The target was tRNA uridine(34) hydroxylase, a tRNA-modifying enzyme, from the Parcubacteria group, though the sequence used may cover just one domain. The binding site spread across several strands and loops, with arginines and lysines scattered around a few hydrophobic side chains.

The target sequence: MNQGAYTIILFYKFTHIKNPEKFKIQQRKIAESFGLKGRMLIATEGVNATFEGTTKNIKGYMKSLRQQRVFKDVTFKDSAGNGKAFTKLMVKVRPEVVTLGAGDFNIKKETARAITAKELDQFYQKKEDFVVLDLRNDYEIQAGHFTNTVNPKLRNFRELPEKMNELAHLKSKKVVAVCTGGIRCEKATCLLKKKGFKNIYQLKDGIHAYIKKFPGKNFKGSLFVFDNRMTTPIVDSANREVVARCAFCNAPCEEFYNDDSFRPSKKVICCDNCIARYQHKLRRCIPA

The starting design, a 64-residue minibinder: DDVEFELSDDLETDLIDEYIDRNPGTPAARLLRRYLENNGRIPRRERRDYEQAQRVLDRFMDSL

Backbone model:
Amino acid sequence: MNQGAYTIILFYKFTHIKNPEKFKIQQRKIAESFGLKGRMLIATEGVNATFEGTTKNIKGYMKSLRQQRVFKDVTFKDSAGNGKAFTKLMVKVRPEVVTLGAGDFNIKKETARAITAKELDQFYQKKEDFVVLDLRNDYEIQAGHFTNTVNPKLRNFRELPEKMNELAHLKSKKVVAVCTGGIRCEKATCLLKKKGFKNIYQLKDGIHAYIKKFPGKNFKGSLFVFDNRMTTPIVDSANREVVARCAFCNAPCEEFYNDDSFRPSKKVICCDNCIARYQHKLRRCIPA
Amino acid sequence: DDVEFELSDDLETDLIDEYIDRNPGTPAARLLRRYLENNGRIPRRERRDYEQAQRVLDRFMDSL
Repeated sequence: MNQGAYTIILFYKFTHIKNPEKFKIQQRKIAESFGLKGRMLIATEGVNATFEGTTKNIKGYMKSLRQQRVFKDVTFKDSAGNGKAFTKLMVKVRPEVVTLGAGDFNIKKETARAITAKELDQFYQKKEDFVVLDLRNDYEIQAGHFTNTVNPKLRNFRELPEKMNELAHLKSKKVVAVCTGGIRCEKATCLLKKKGFKNIYQLKDGIHAYIKKFPGKNFKGSLFVFDNRMTTPIVDSANREVVARCAFCNAPCEEFYNDDSFRPSKKVICCDNCIARYQHKLRRCIPA
Repeated sequence: DDVEFELSDDLETDLIDEYIDRNPGTPAARLLRRYLENNGRIPRRERRDYEQAQRVLDRFMDSL
């Protein structure tokens, strides 16, 4: 009835926010007026947001956002919602909108050149000598990834500066950095360029844009998302391949749990058959 | 280093914020709020206190 009419939008912008606390109050009020739920992170460096609402209310919100000077040119990445991806509206001030912990960058000037989903697809078609550097966390990559991907095995994005020696062999290669919506790549490629990655690009609008345009081609599996969907329904389920595997029996599955024996806690994949054996040490990631 | 680990998972921090909003006066809420205000950093000496708060969060999540 009304449940099939939900939309989720993801957007970000790196721009100077003079007063993040005042901006938080203003932005929360706008999102509330459209009945949205979700997450907006605000820092002096910018904004990173994911919201769910009815499709009508999301369209109204996007129109309202476009009237704000700071968001006039923002790109929205949309997907189907279910009304339950978020339990409440959370608008928060943070030191960074994506936490890298590697100092300040002038991101607009220092970020790597972006290539489109079409250009990346052409790299695959022409069998160019390149690699994808996936800057998402390891468990996101386990859910789905591009062909010919380097996985730095990040537990979180903040670990990237510590991985530079392990990635040094990529400095001379053609590298395409990817993440979900693009925000991690915009910041991370600033660091990577400073560390001597000479031929590095980033995927414009992230994996989200690629799988929307080229579903089932060079990205296999599911796109992990940080909400109660766990994976996004962007890729047609009839055509998708399950690449994720149970950590205990290697069976295909996409059910995620928190394993607190790791420091920090690690998301692991565990199938229905194995969870009965391991439920004493595995915690759910989302409400039941 | 005296930091055990850092909260960087949006799913976990969303749950923490909702718990704090609904239960602002509990020991778990005060502890977790302090961690969020300190950039998500959790001191090594407070690991067991955080593990207790995690069990509270798990029960809270079950009630949702």

Every structure here was predicted, and every verdict on binding was computed from those structures rather than measured.

In the starting model, the binder's first helix supplied much of the interface. Its L11 rested against the target's F226, D227 and M230, while its D10, D14, D17 and D21 formed salt bridges along a patch made of the target's R39, K88, K92 and R94. The binder's opening loop reached the target's R158, P264 and K267, and its third helix ended beside target residues R283 to P287. Each round made one or more changes to the template, meaning the best design so far, and was judged against it.

Round 1 tried D17T, in the first helix, and this variant was predicted to be a weaker binder than the template. The aspartate had leaned on the target's K92 and formed salt bridges with both K92 and R94. With threonine, the binder could not be placed reliably, so there were no new contacts to read. Losing a negative charge beside those basic residues was a plausible cause, and the template stayed as it was.

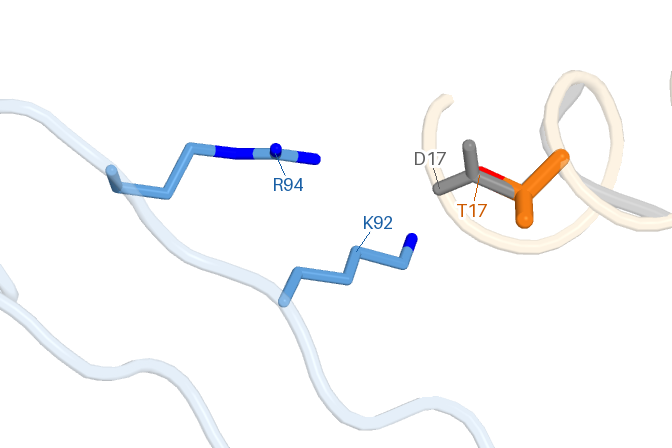
D17T overlaid on the earlier design's pose, with the old side chain in gray, the new one in orange and the target's K92 and R94 in blue. These views use one predicted model apiece and draw its polar contacts as dashes; some don't hold up in repeat predictions, and the text doesn't count them.

Round 2 moved one position along to E18R, which our calculations indicated disfavored complex formation. The glutamate had hydrogen bonded to the target's T87 and lain against its K88. Again no trustworthy pose emerged, but a positive side chain facing that lysine would probably have turned attraction into repulsion. The change was dropped.

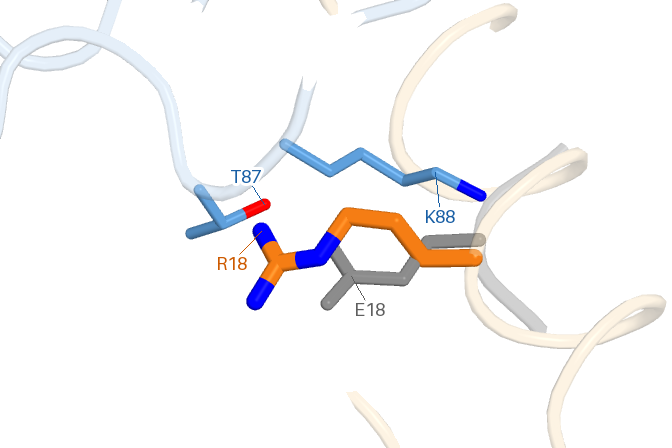
E18R overlaid on the earlier design's pose, beside the target's T87 and K88.

The thing to know about round 3's Q54R, in the third helix, is that it greatly strengthened the predicted interaction. The glutamine had only grazed the target's D260 and R283, and the arginine sat near R283, a pairing of like charges that did not explain the gain. Elsewhere, however, the binder's E12 picked up a hydrogen bond to the target's N258 and a salt bridge to R283, so the benefit may have been indirect. Q54R joined the template.

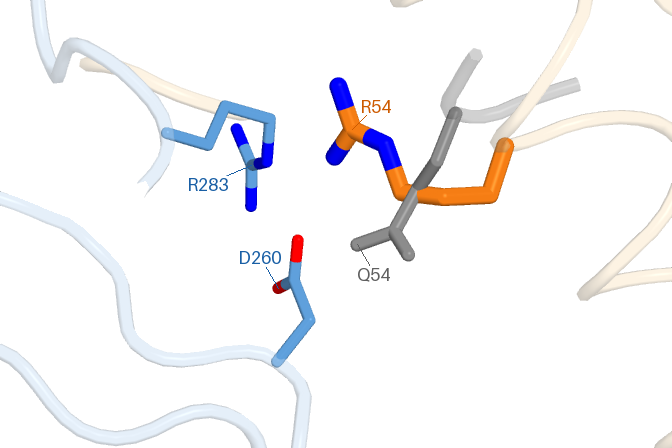
Q54R with the target's D260 and R283.

Once D17Q was in the sequence, in round 4, the expected affinity was far lower. Glutamine can hydrogen bond, but it has no charge with which to replace the aspartate's salt bridges to the target's K92 and R94. That explanation remained an inference, because the variant's placement on the target was uncertain. The template kept D17.

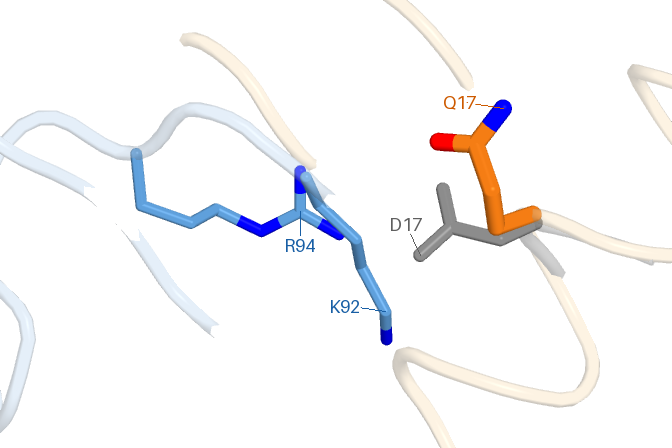
D17Q superimposed on the earlier design's pose, near the target's K92 and R94.

Round 5's variant, L11P, came out as a weaker binder in the prediction. Where leucine had nestled against the target's F226, D227 and M230, proline merely brushed R39 and F226. The binder also shifted: its D10 left the target's R39 for K267, and its D9 lost the salt bridge to that lysine. Proline offers less hydrophobic reach and can distort a helix, and either could have unsettled the fit. Leucine stayed.

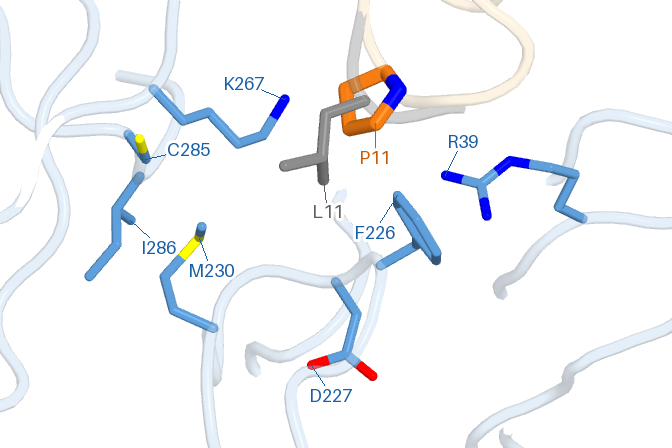
L11P among the target's R39, F226, D227, M230, K267, C285 and I286.

Round 6 combined D10E+M61R, and the calculations indicated that the pair favored complex formation. In the first helix, E10 did what the aspartate had done, touching the target's R39 and F226 and forming a salt bridge with R39. In the third helix, M61 had lain against the target's R284, I286 and P287, whereas R61 rested on R283 despite their shared charge.

Like-charge encounters disappeared between the binder's R47 and the target's R263, and between the binder's D58 and the target's D260. That may have helped, although the binder's E12 also lost its hydrogen bond to the target's N258. Neither change was tested alone, so neither could take the credit, and both were carried forward.

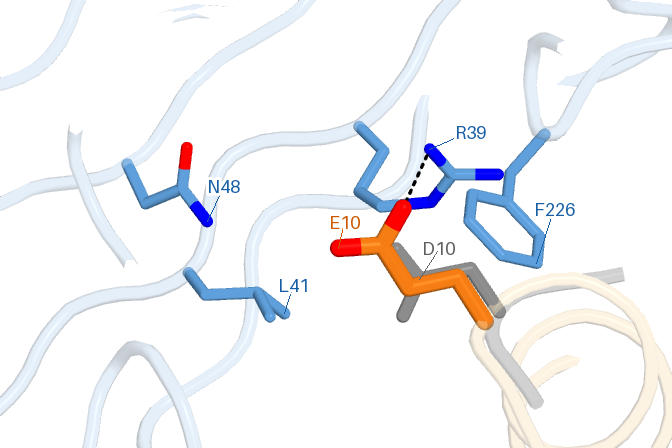
D10E with the target's R39, L41, N48 and F226.

The main point about D17E, in round 7, was that it weakened the modelled interaction. In this template, D17 touched the target's K92 and formed a salt bridge with R94. Glutamate bridged to both and reached the target's M90 too, which looked like an improvement locally. But L36, in the binder's second helix, lost its contact with the target's R94, hinting that the longer side chain disturbed its surroundings. Charge alone was apparently not enough, and the change was set aside.

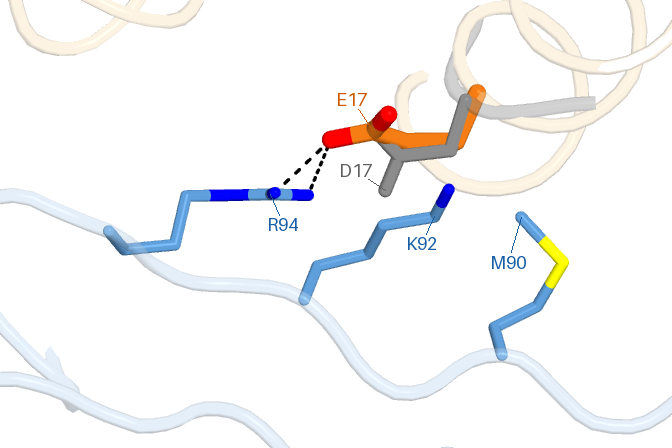
D17E beside the target's M90, K92 and R94.

With E6H in the opening loop, round 8's predicted affinity was essentially unchanged. The glutamate had hydrogen bonded to the target's N156 and paired with its R158, while histidine made only glancing contact with the target's R263 and P264. Those loop interactions seemed to be worth little overall, as can happen when water competes for polar groups. The template retained E6.

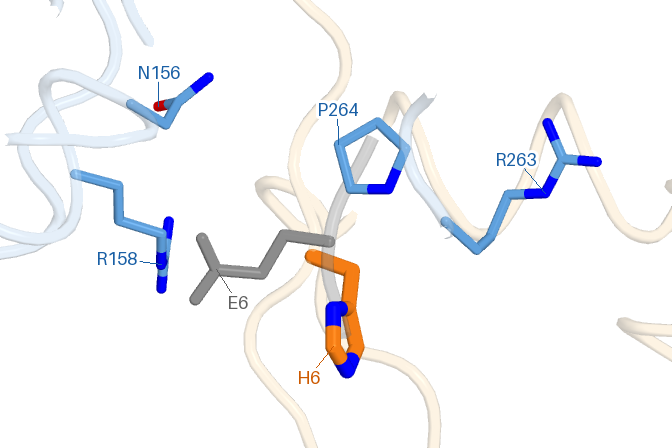
E6H with the target's N156, R158, R263 and P264.

In round 9, the E18D variant was predicted to be a stronger binder than the template. E18 had both touched the target's K88 and formed a salt bridge with it, and the shorter aspartate kept only the touch. The binder's E6 also lost its salt bridge to the target's R158, and its D9 came away from the target's F226. The contacts therefore did not account for the improvement. E18D entered the template alongside Q54R and D10E+M61R.

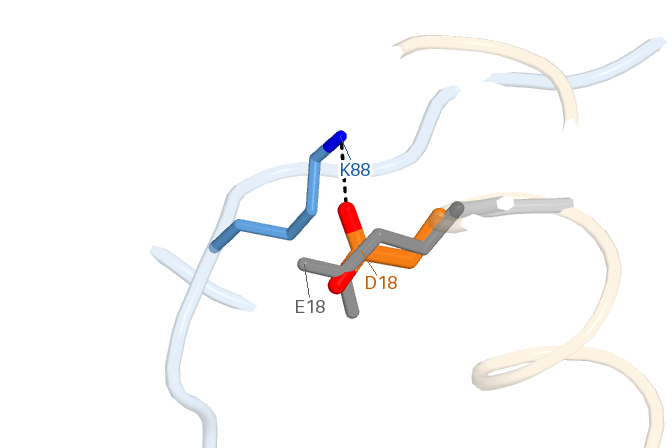
E18D next to the target's K88.

Round 10 tested E4D, which our calculations found roughly neutral toward complex formation. Neither acid made lasting contact with the target from this spot in the opening loop. Nearby, the binder's F5, S8 and D9 settled against the target's R263, P264 and F226 respectively, without a clear payoff. The change was not kept.

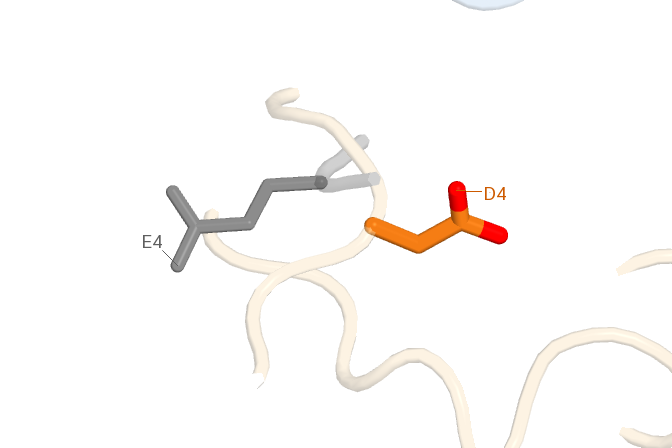
E4D with the old binder overlaid on the new pose and no target residue near enough to draw.

What mattered about round 11's D17Y was that it sharply weakened the predicted interaction. Tyrosine lay against the target's K92 and R94, but the aspartate's salt bridge to R94 was gone, as was the contact between that arginine and the binder's L36. A bulky, neutral ring appeared to be a poor substitute for a compact charge, and the template was left alone.

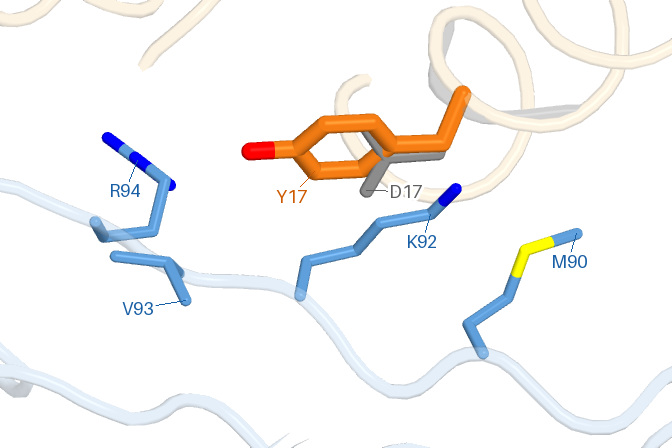
D17Y with the target's M90, K92, V93 and R94.

Round 12 put D17Q into the updated template, and once it was there the computed affinity was lower. This time there was a pose to inspect. Glutamine touched the target's M90 and K92 and offered R94 a hydrogen bond in place of the salt bridge, while the binder's L36 again parted from R94. New contacts from the binder's D9 to the target's Y139 and F226, and a salt bridge from the binder's R61 to the target's D260, did not make up the difference. Aspartate remained.

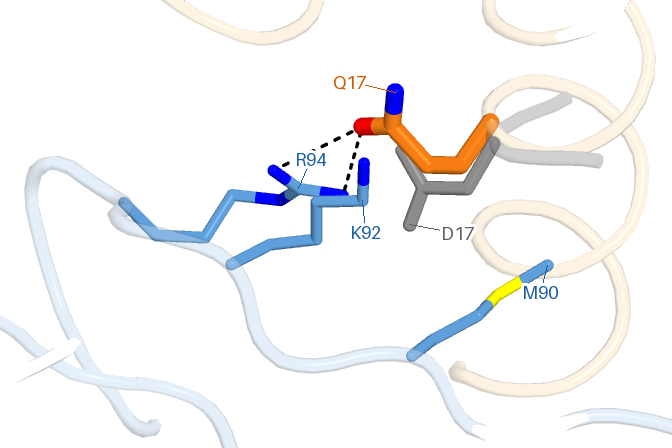
D17Q beside the target's M90, K92 and R94.

The D9E+D18Y variant of round 13 was modelled as a weaker binder. In the loop, E9 preserved the salt bridge to the target's K267 and added contact with F226. In the helix, Y18 sat against the target's K88, as the aspartate had. The binder's F5 and E6 even gained contacts with the target's R263 and R158 respectively. Removing the negative charge near K88 may have hurt, but the two changes could not be separated, and neither was adopted.

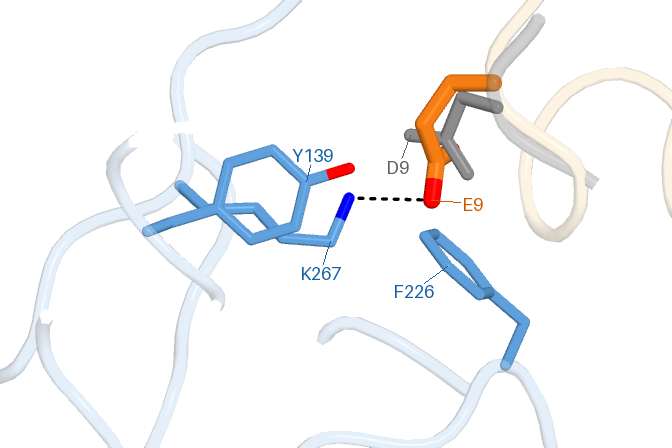
D9E with the target's Y139, F226 and K267.

For round 14, the calculations indicated that E4W+D17W strongly disfavored complex formation. W4 reached the target's R263, where the glutamate had had no regular partner. W17 lay on the target's M90 and K92 but gave up the salt bridge to R94. The binder's L36 lost the target's R94 and its N39 lost a hydrogen bond to the target's E96, although its E6 and E12 gained salt bridges. The result resembled the other replacements of D17, but either tryptophan could have contributed. Both were discarded.

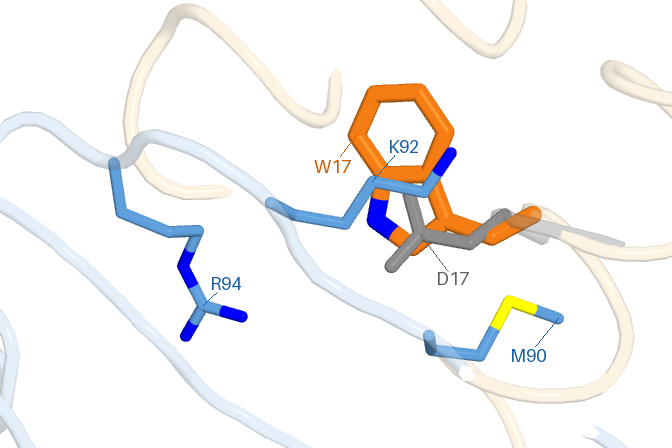
D17W against the target's M90, K92 and R94.

The thing to know about E4Y, in round 15, is that it weakened the predicted interaction. Unlike the unattached glutamate, tyrosine rested on the target's R263 and hydrogen bonded to it. The binder's E12 also gained a salt bridge to the target's R283, and its N39 met the target's T99. These gains left the decline unexplained. Since aspartate had been tolerated here, one possibility was that a negative charge helped at a distance from this basic surface. E4 stayed.

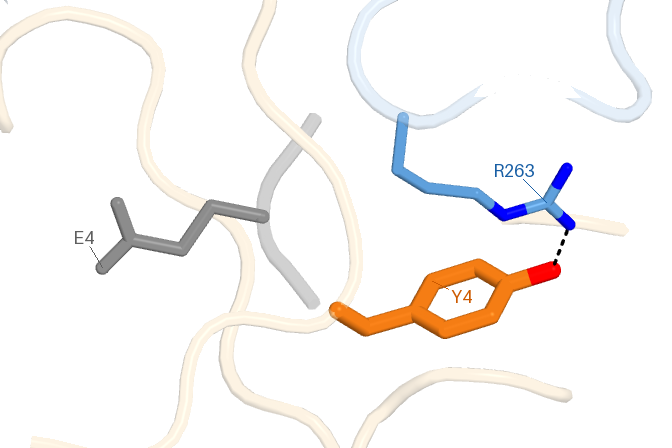
E4Y near the target's R263, with the old binder overlaid on the new pose.

The best design overall was the template from round 9, carrying D10E+E18D+Q54R+M61R. It was predicted to bind far better than the start, with a confidently modelled interface.

Its sequence: DDVEFELSDELETDLIDDYIDRNPGTPAARLLRRYLENNGRIPRRERRDYEQARRVLDRFRDSL

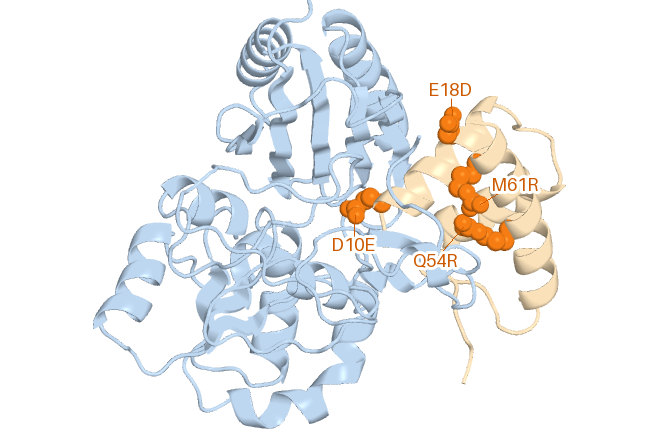
The whole final complex, with the target in pale blue, the binder in pale orange and the side chains that differ from the start as orange spheres.

Against this target, the predictions favored an acidic helix laid along the basic patch of R39, K88, K92 and R94. In the final model, the binder's D14, D17 and D21 formed salt bridges with the target's R39, R94 and K92 respectively, and its loop residue D9 paired with the target's K267. The clearest preference was for aspartate at binder position 17, where even glutamate fell short and every replacement with a usable pose separated the binder's L36 from the target's R94. At position 18, aspartate beat glutamate, which beat arginine. At position 11, leucine against the target's F226 and M230 was preferred to proline.

The predictions also favored arginine at binder position 54, and E10 together with R61, although direct contacts did not explain those gains. The opening loop tolerated aspartate at position 4 and histidine at position 6. The things to avoid were neutral or longer side chains at 17, a positive charge at 18, proline at 11 and tyrosine at 4, even when the substitution appeared to add contacts.